# Side-chain replacements in a minibinder against the lvsD PH domain

The target was the BEACH-type PH domain of BEACH domain-containing protein lvsD from *Dictyostelium discoideum*.

Target sequence: NKNIKLEFSTQGEIIKPMSVIRIKLQIFTDRLILTSNLIQEDDCIPPKYLKDREYEIKKIIGVQCRRYLLSPTALEFFFIDRKSLLVNFPRGSICAQILKLIG

Starting minibinder sequence: SREERKKEELRRYVKKFLGELSDEVLEAIDNLTDAVHEFMRVIYEEESQSNQEEAEEKLREVQEATDNLAKALKEKGLSSSEIRKILDYNEEIQ

Backbone model:
């Protein structure tokens, strides 16, 4: 009954219009966990940090391969609440591995 | 244009905090919107010969424009919380 285990772990970057956030992506049997300790400190910009993000795989309704910086190394995840997440990875083979695990 | 619509959306949102917008704040809003557009063009809508160095430069330009807007808003008396709300709103409407 407990058959939730870590299936894959990799480094990556969440790509947002105004920021790029380095993360570790871990794929478990039933969910993805993205972790980051990025804290941005600036005189005028309030601190920004990213809490761990947890996504149930069953709520992912689509995954698209995307290019980032002209390299085919990113995946865009689409969720049932109409939100999406763009994540870049070190190599395209990592994208293929993730697609096998989720798809 | 889509860029002009996004500038208007951010101007309208910032007006909720300041009422009227000084030329300095207006310029900072417009510059940030333009920088985000260029960064998004380089990483998403591609069609060009962009390279990694150019994309990193555009991201730095977004970061600088963000800092400039935050500084302008702080000089107008907005709190860090209000500034964060404005910046988060802008990222969301892209």
């Amino acid at each position: 009954n407990k058959n939730i285990k870590l299936e894959f772990s990799t480094q990556g970057e969440i790509i947002k219009p105004m920021s790029v956030i380095r993360i570790k992506l871990q794929i478990f049997t039933d969910r993805l966990i993205l972790t980051s300790n990025l804290i941005q400190e600036d005189d005028c910009i309030p601190p920004k940090y990213l809490k761990d993000r947890e996504y149930e795989i069953k709520k992912i309704i689509g995954v698209q391969c995307r290019r980032y910086l002209l390299s085919p190394t990113a995946l865009e995840f689409f969720f049932i609440d109409r939100k999406s997440l763009l994540v870049n990875f070190p190599r395209g083979s990592i994208c293929a591995q993730i697609l096998k695990l989720i798809g | 244009s889509r860029e002009e619509r996004k500038k208007e959306e951010l101007r309208r949102y910032v007006k909720k905090f300041l009422g009227e917008l000084s030329d300095e704040v207006l310029e900072a809003i417009d510059n940030l919107t333009d920088a985000v557009h260029e960064f998004m063009r380089v990483i998403y809508e591609e069609e060009s010969q962009s390279n990694q160095e150019e994309a990193e430069e555009k991201l730095r330009e977004v970061q600088e424009a963000t800092d400039n807007l935050a500084k302008a808003l702080k000089e107008k008396g907005l709190s860090s919380s209000e500034i964060r709300k404005i910046l988060d709103y802008n990222e969301e409407i892209q």

All structures and binding outcomes described here were computed, and none was measured in an assay.

## The C-terminus and helix 3

The Q94Y replacement, at the binder's C-terminus, was predicted to be neutral for affinity relative to the parent, meaning the best design so far. Tyrosine lay against target Pro17 as glutamine had, while binder Ile43 and Ala70 lost contact with target Tyr68 and Ile45, respectively. The ring offered no net advantage, and Gln94 was kept.

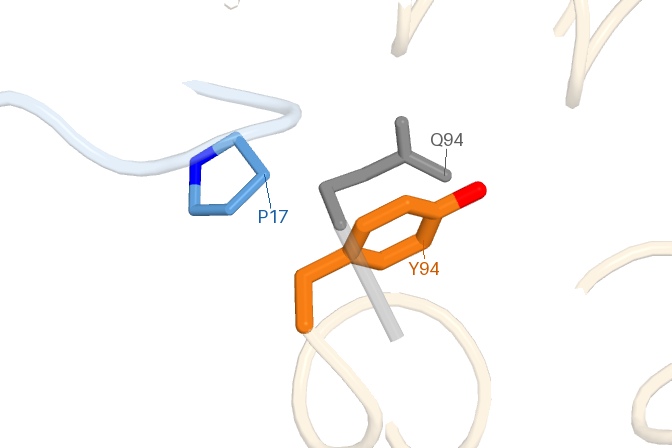
Q94Y beside target Pro17, with the old side chain in gray, the new one in orange and the target residue in blue. The close-ups each come from a single predicted structure, whose polar contacts are dashed; the text counts only contacts that most of the models share.

Benchmarked against the parent, the Q63I mutant in helix 3 ranked far lower for predicted binding. Gln63 had made no persistent contact with the target, and the mutant could not be placed reliably, so the contacts did not explain the loss.

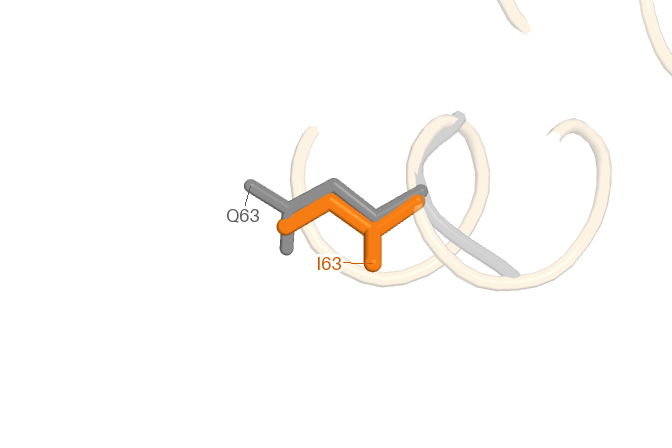
Q63I, with the old binder overlaid on the new pose and no target residue near enough to draw.

The D67R mutant, also in helix 3, was predicted to bind more strongly and became the parent. Binder Asp67 had sat near the like charge of target Asp42. Arginine formed a salt bridge with that residue and also rested against target Cys44 and Ile45. Turning repulsion into attraction probably helped, as may the packing of the longer side chain.

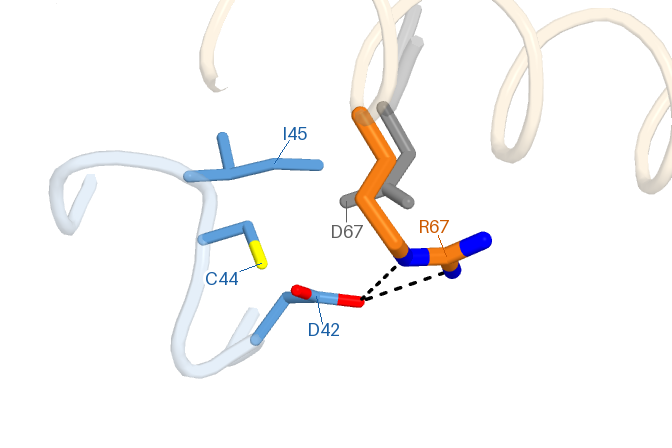
D67R with target Asp42, Cys44 and Ile45.

## The loop after helix 2 and the helical face

The predicted outcome of E46P for target engagement was a slight improvement, and it was carried forward. In the loop after helix 2, binder Glu46 had only grazed target Leu70, and proline made no lasting contact. Proline restricts the backbone and may have steadied the loop, although the contacts gave no direct explanation.

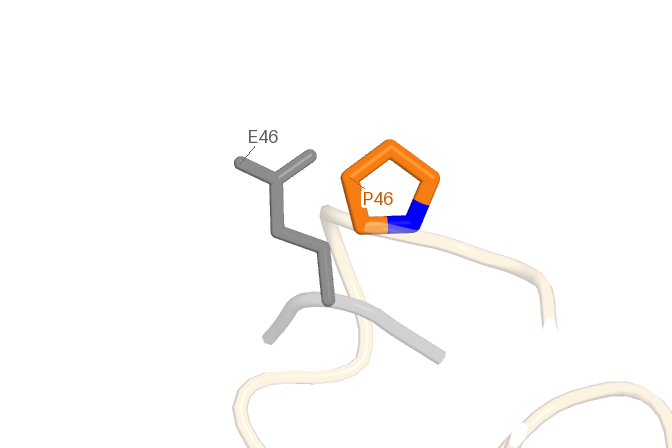
E46P, with no target residue near enough to draw.

The T66V replacement in helix 3 left computed affinity about unchanged and was not kept. Valine, similar in shape to threonine, still packed against target Ile45, suggesting that the hydroxyl was dispensable. Binder Ala70 also reached that isoleucine, but binder Leu32 and Val36 left target Met18, and binder Glu91 lost its salt bridge to target Lys16.

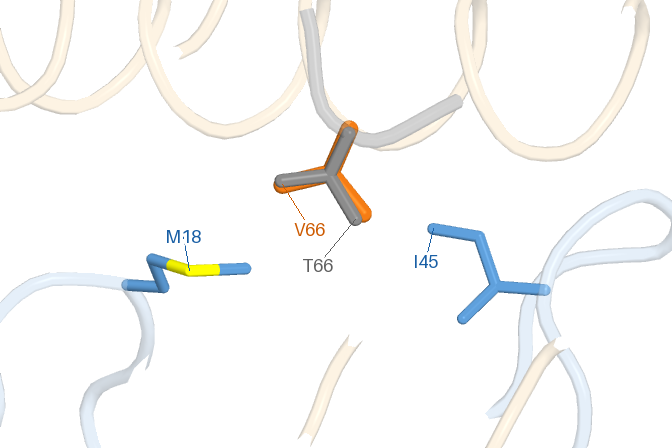
T66V with target Met18 and Ile45.

Against the parent, the E91M mutant in helix 4 ranked far lower for predicted binding. Binder Glu91 had packed against target Lys16, Pro17 and Met18 and formed salt bridges with target Lys16 and Lys48. It had also hydrogen-bonded to the target backbone at Met18 and Ser19, and to the Ser19 side chain. The mutant gave no reliable binding pose, plausibly because methionine could not sustain this polar network.

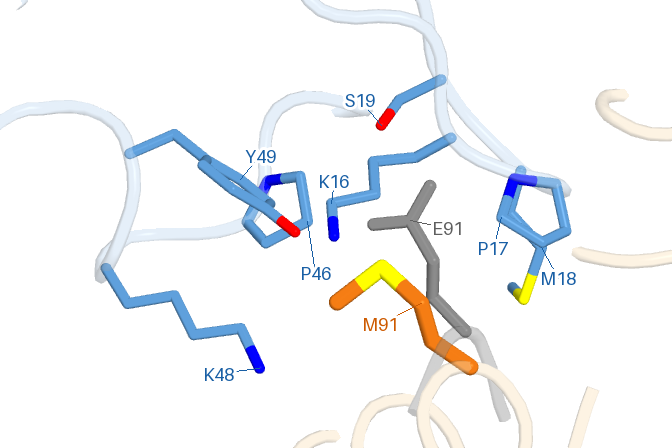
E91M with target Lys16, Pro17, Met18, Ser19, Pro46, Lys48 and Tyr49.

The S80K mutant, also in helix 4, was expected to bind about as strongly as the parent. Lysine lay against target Pro46 just as serine had. Binder Gln49 gained a hydrogen bond to the backbone of target Arg67, and binder Ala70 met target Ile45, without net benefit. Ser80 was retained.

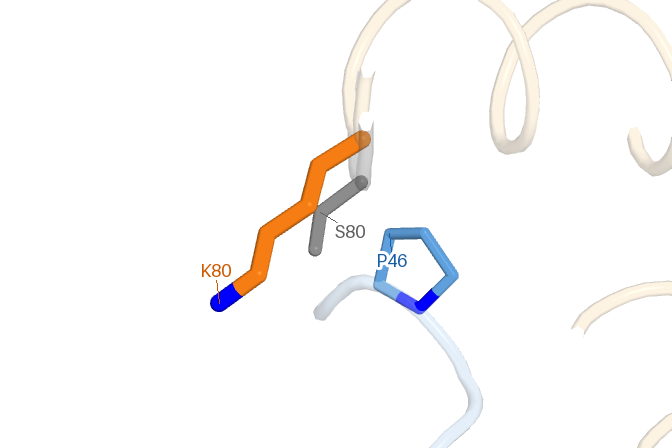
S80K with target Pro46.

The modelled outcome of Y44V, in helix 2, was a loss of binding strength. Binder Tyr44 had reached target Leu86 on a strand, whereas valine held no stable contact, probably because it was too short. Binder Arg84 also stopped packing against target Lys48, and binder Glu91 lost its salt bridge to target Lys16. New contacts from binder Ile43 and Leu59 evidently did not compensate.

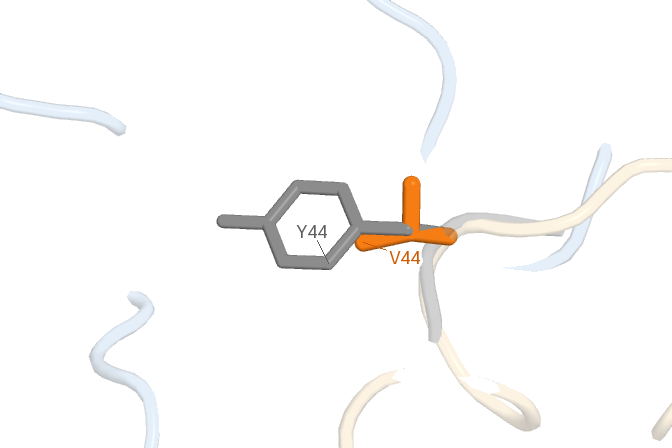
Y44V, with the old binder overlaid on the new pose and no target residue within drawing range.

The A72V replacement in helix 3 was neutral for predicted affinity and was set aside. Neither side chain engaged the target consistently, so the added bulk presumably had little to contribute. Changes elsewhere, including contacts between binder Gln49 and target Arg67, brought no overall gain.

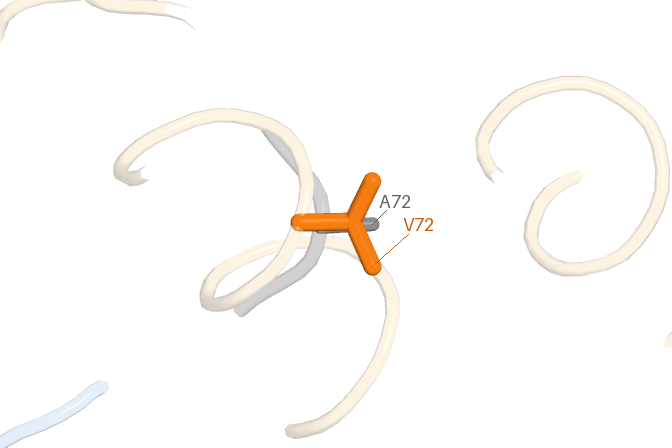
A72V, with no target residue close enough to show.

Compared with the parent, the R84Q mutant in helix 4 ranked slightly lower for computed binding. Binder Arg84 had hydrogen-bonded to the backbone of target Pro46 and lain against target Lys48 despite their like charges. Glutamine only skimmed target Pro46, Pro47 and Lys48, and the salt bridge from binder Glu91 to that lysine disappeared. The lost interactions appeared to outweigh any relief from repulsion.

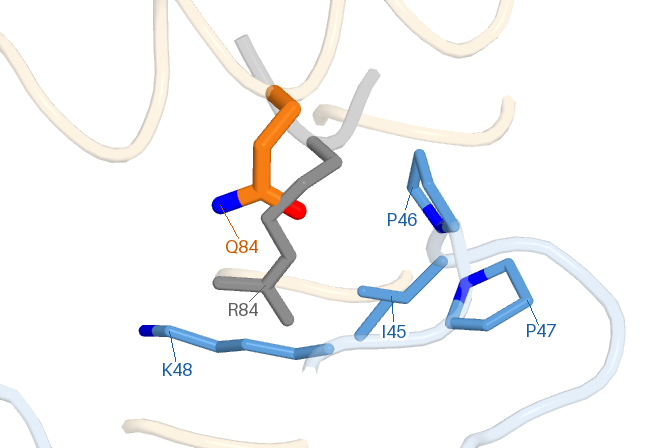
R84Q with target Ile45, Pro46, Pro47 and Lys48.

The N90V mutant, further along helix 4, was predicted to bind about as strongly and was not adopted. Valine preserved asparagine's contact with target Met18, but neighbouring binder Glu91 lost its hydrogen bonds to target Ser19. Any benefit from a more hydrophobic partner for methionine may have been offset in this way.

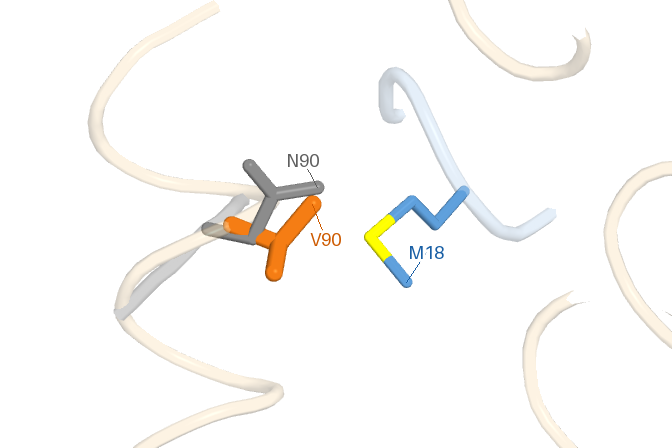
N90V with target Met18.

The predicted outcome of E91I for target engagement was a large loss. As with methionine, no dependable pose emerged. Isoleucine's hydrocarbon side chain could supply neither the hydrogen bonds nor the salt bridges of binder Glu91, again suggesting that the site needed a polar group.

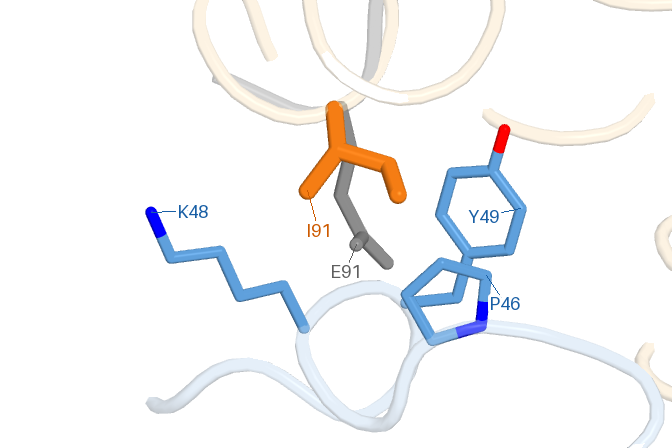
E91I, with the old binder overlaid on the new pose, beside target Pro46, Lys48 and Tyr49.

## Contacts around target Leu70, Met18 and Cys44

The Q49V replacement, in the loop after helix 2, greatly enhanced predicted affinity, and this mutant became the parent. Glutamine had only brushed target Leu70, whereas valine packed against it, pairing hydrophobic side chains. Binder Phe39 also gained contacts with target Ile15 and Tyr68, and binder Tyr44 exchanged its contact with target Leu86 for a hydrogen bond to target Glu76. Binder Val36 and Leu59 left target Pro17 and Val20, respectively. The gain may therefore have reflected a better seating of helix 2 as well as the local contact.

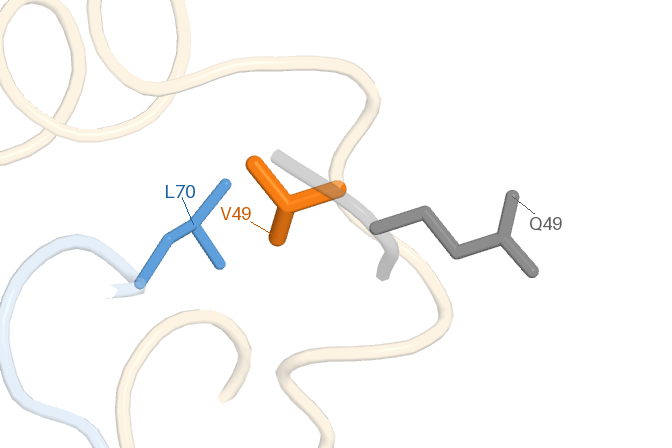
Q49V with target Leu70.

Benchmarked against this parent, the E91Q mutant ranked about equally for predicted binding. Glutamine gave up the salt bridges to target Lys16 and Lys48 but preserved the packing and the hydrogen bonds to target Met18 and Ser19. Set beside E91M and E91I, which were made in an earlier parent, this suggested that hydrogen bonding and shape mattered more than charge. Glu91 was kept.

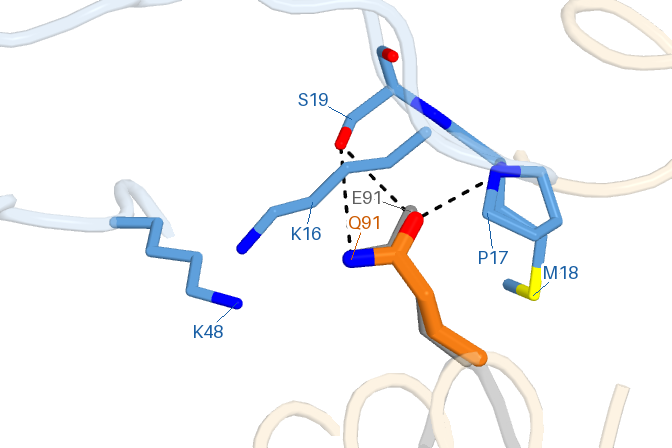
E91Q with target Lys16, Pro17, Met18, Ser19 and Lys48.

The P46V mutant was expected to bind far less strongly. In the current parent, Pro46 of the binder loop rested against target Arg67, while valine made only glancing contact with target Arg67 and Leu70. Binder Phe39, Ile43 and Tyr44 lost their respective contacts with target Ile15, Tyr68 and Glu76, although new contacts formed at target Arg66 and Leu69. Because glutamate had earlier been only slightly inferior to proline, either the β-branched valine fitted the loop particularly poorly or proline may have mattered more once Val49 was present.

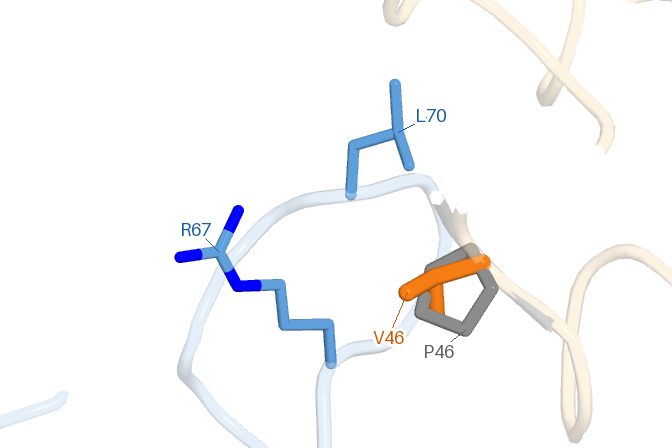
P46V with target Arg67 and Leu70.

The computed outcome of E47D, in the same loop, was no appreciable change in binding. Glutamate had scarcely reached target Arg67, and aspartate formed a salt bridge with it. Such pairs can yield little once the cost of displacing water is paid, which may explain the result. Glu47 was retained.

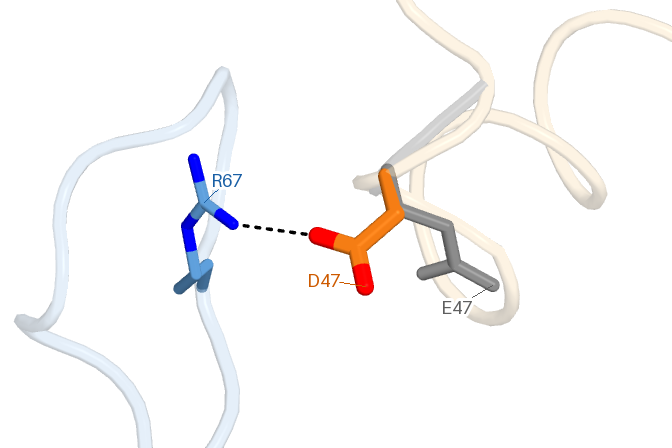
E47D with target Arg67.

The K71Y replacement in helix 3 was predicted to be neutral for affinity and was not kept. Tyrosine lost the contact that lysine had made with target Cys44, but binder Arg67 took up contact with that cysteine, possibly compensating. Binder Ile43 and Leu59 also met target Leu86 and Leu69, respectively.

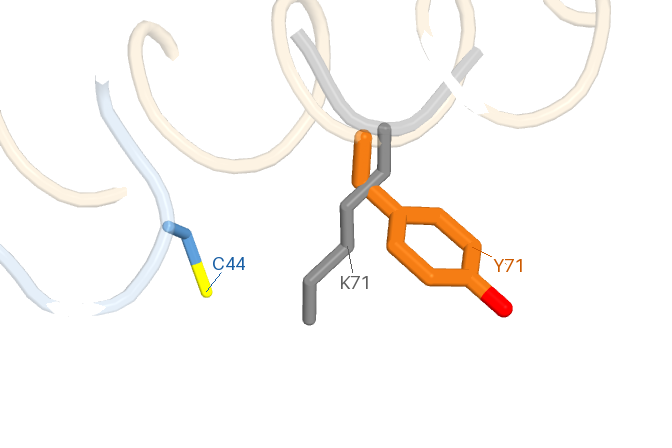
K71Y with target Cys44.

## The interface as a whole

The best design was E46P/Q49V/D67R, which ranked far above the starting design for predicted binding and had a confidently modelled interface.

Final minibinder sequence: SREERKKEELRRYVKKFLGELSDEVLEAIDNLTDAVHEFMRVIYEPESVSNQEEAEEKLREVQEATRNLAKALKEKGLSSSEIRKILDYNEEIQ

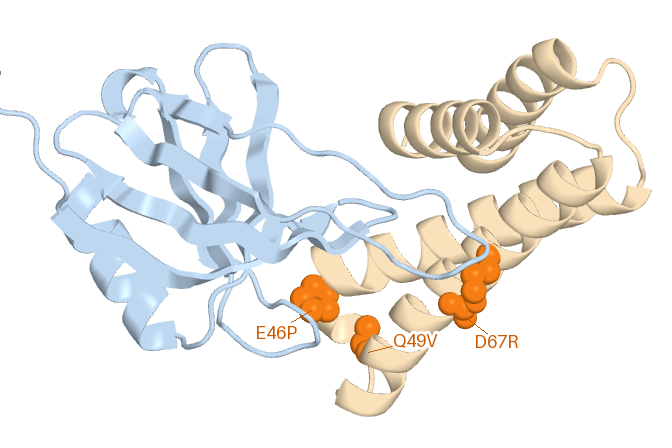
The final complex, with the target in pale blue, the binder in pale orange and the E46P/Q49V/D67R side chains as orange spheres.

The predictions favored a binder that engaged three stretches of the target. Along target Arg66 to Leu70 and the nearby strands, they favored a compact hydrophobic valine at binder position 49, proline at 46 and the reach of tyrosine at 44. At target Lys16 to Ser19, they favored a hydrogen-bonding glutamate or glutamine at binder position 91, with binder Leu32, Met40, Val62 and Leu87 packed around target Pro17 and Met18. Along target Asp42 to Lys48, they favored arginine at binder position 67, opposite the aspartate, and more weakly at 84, within reach of the target backbone.

The predictions argued against hydrophobic replacements at binder position 91, valine at 44 or 46, an acidic side chain at 67 and, for reasons the contacts did not reveal, isoleucine at 63. The replacements tried at binder positions 47, 66, 71, 72, 80, 90 and 94 were tolerated but offered no predicted advantage.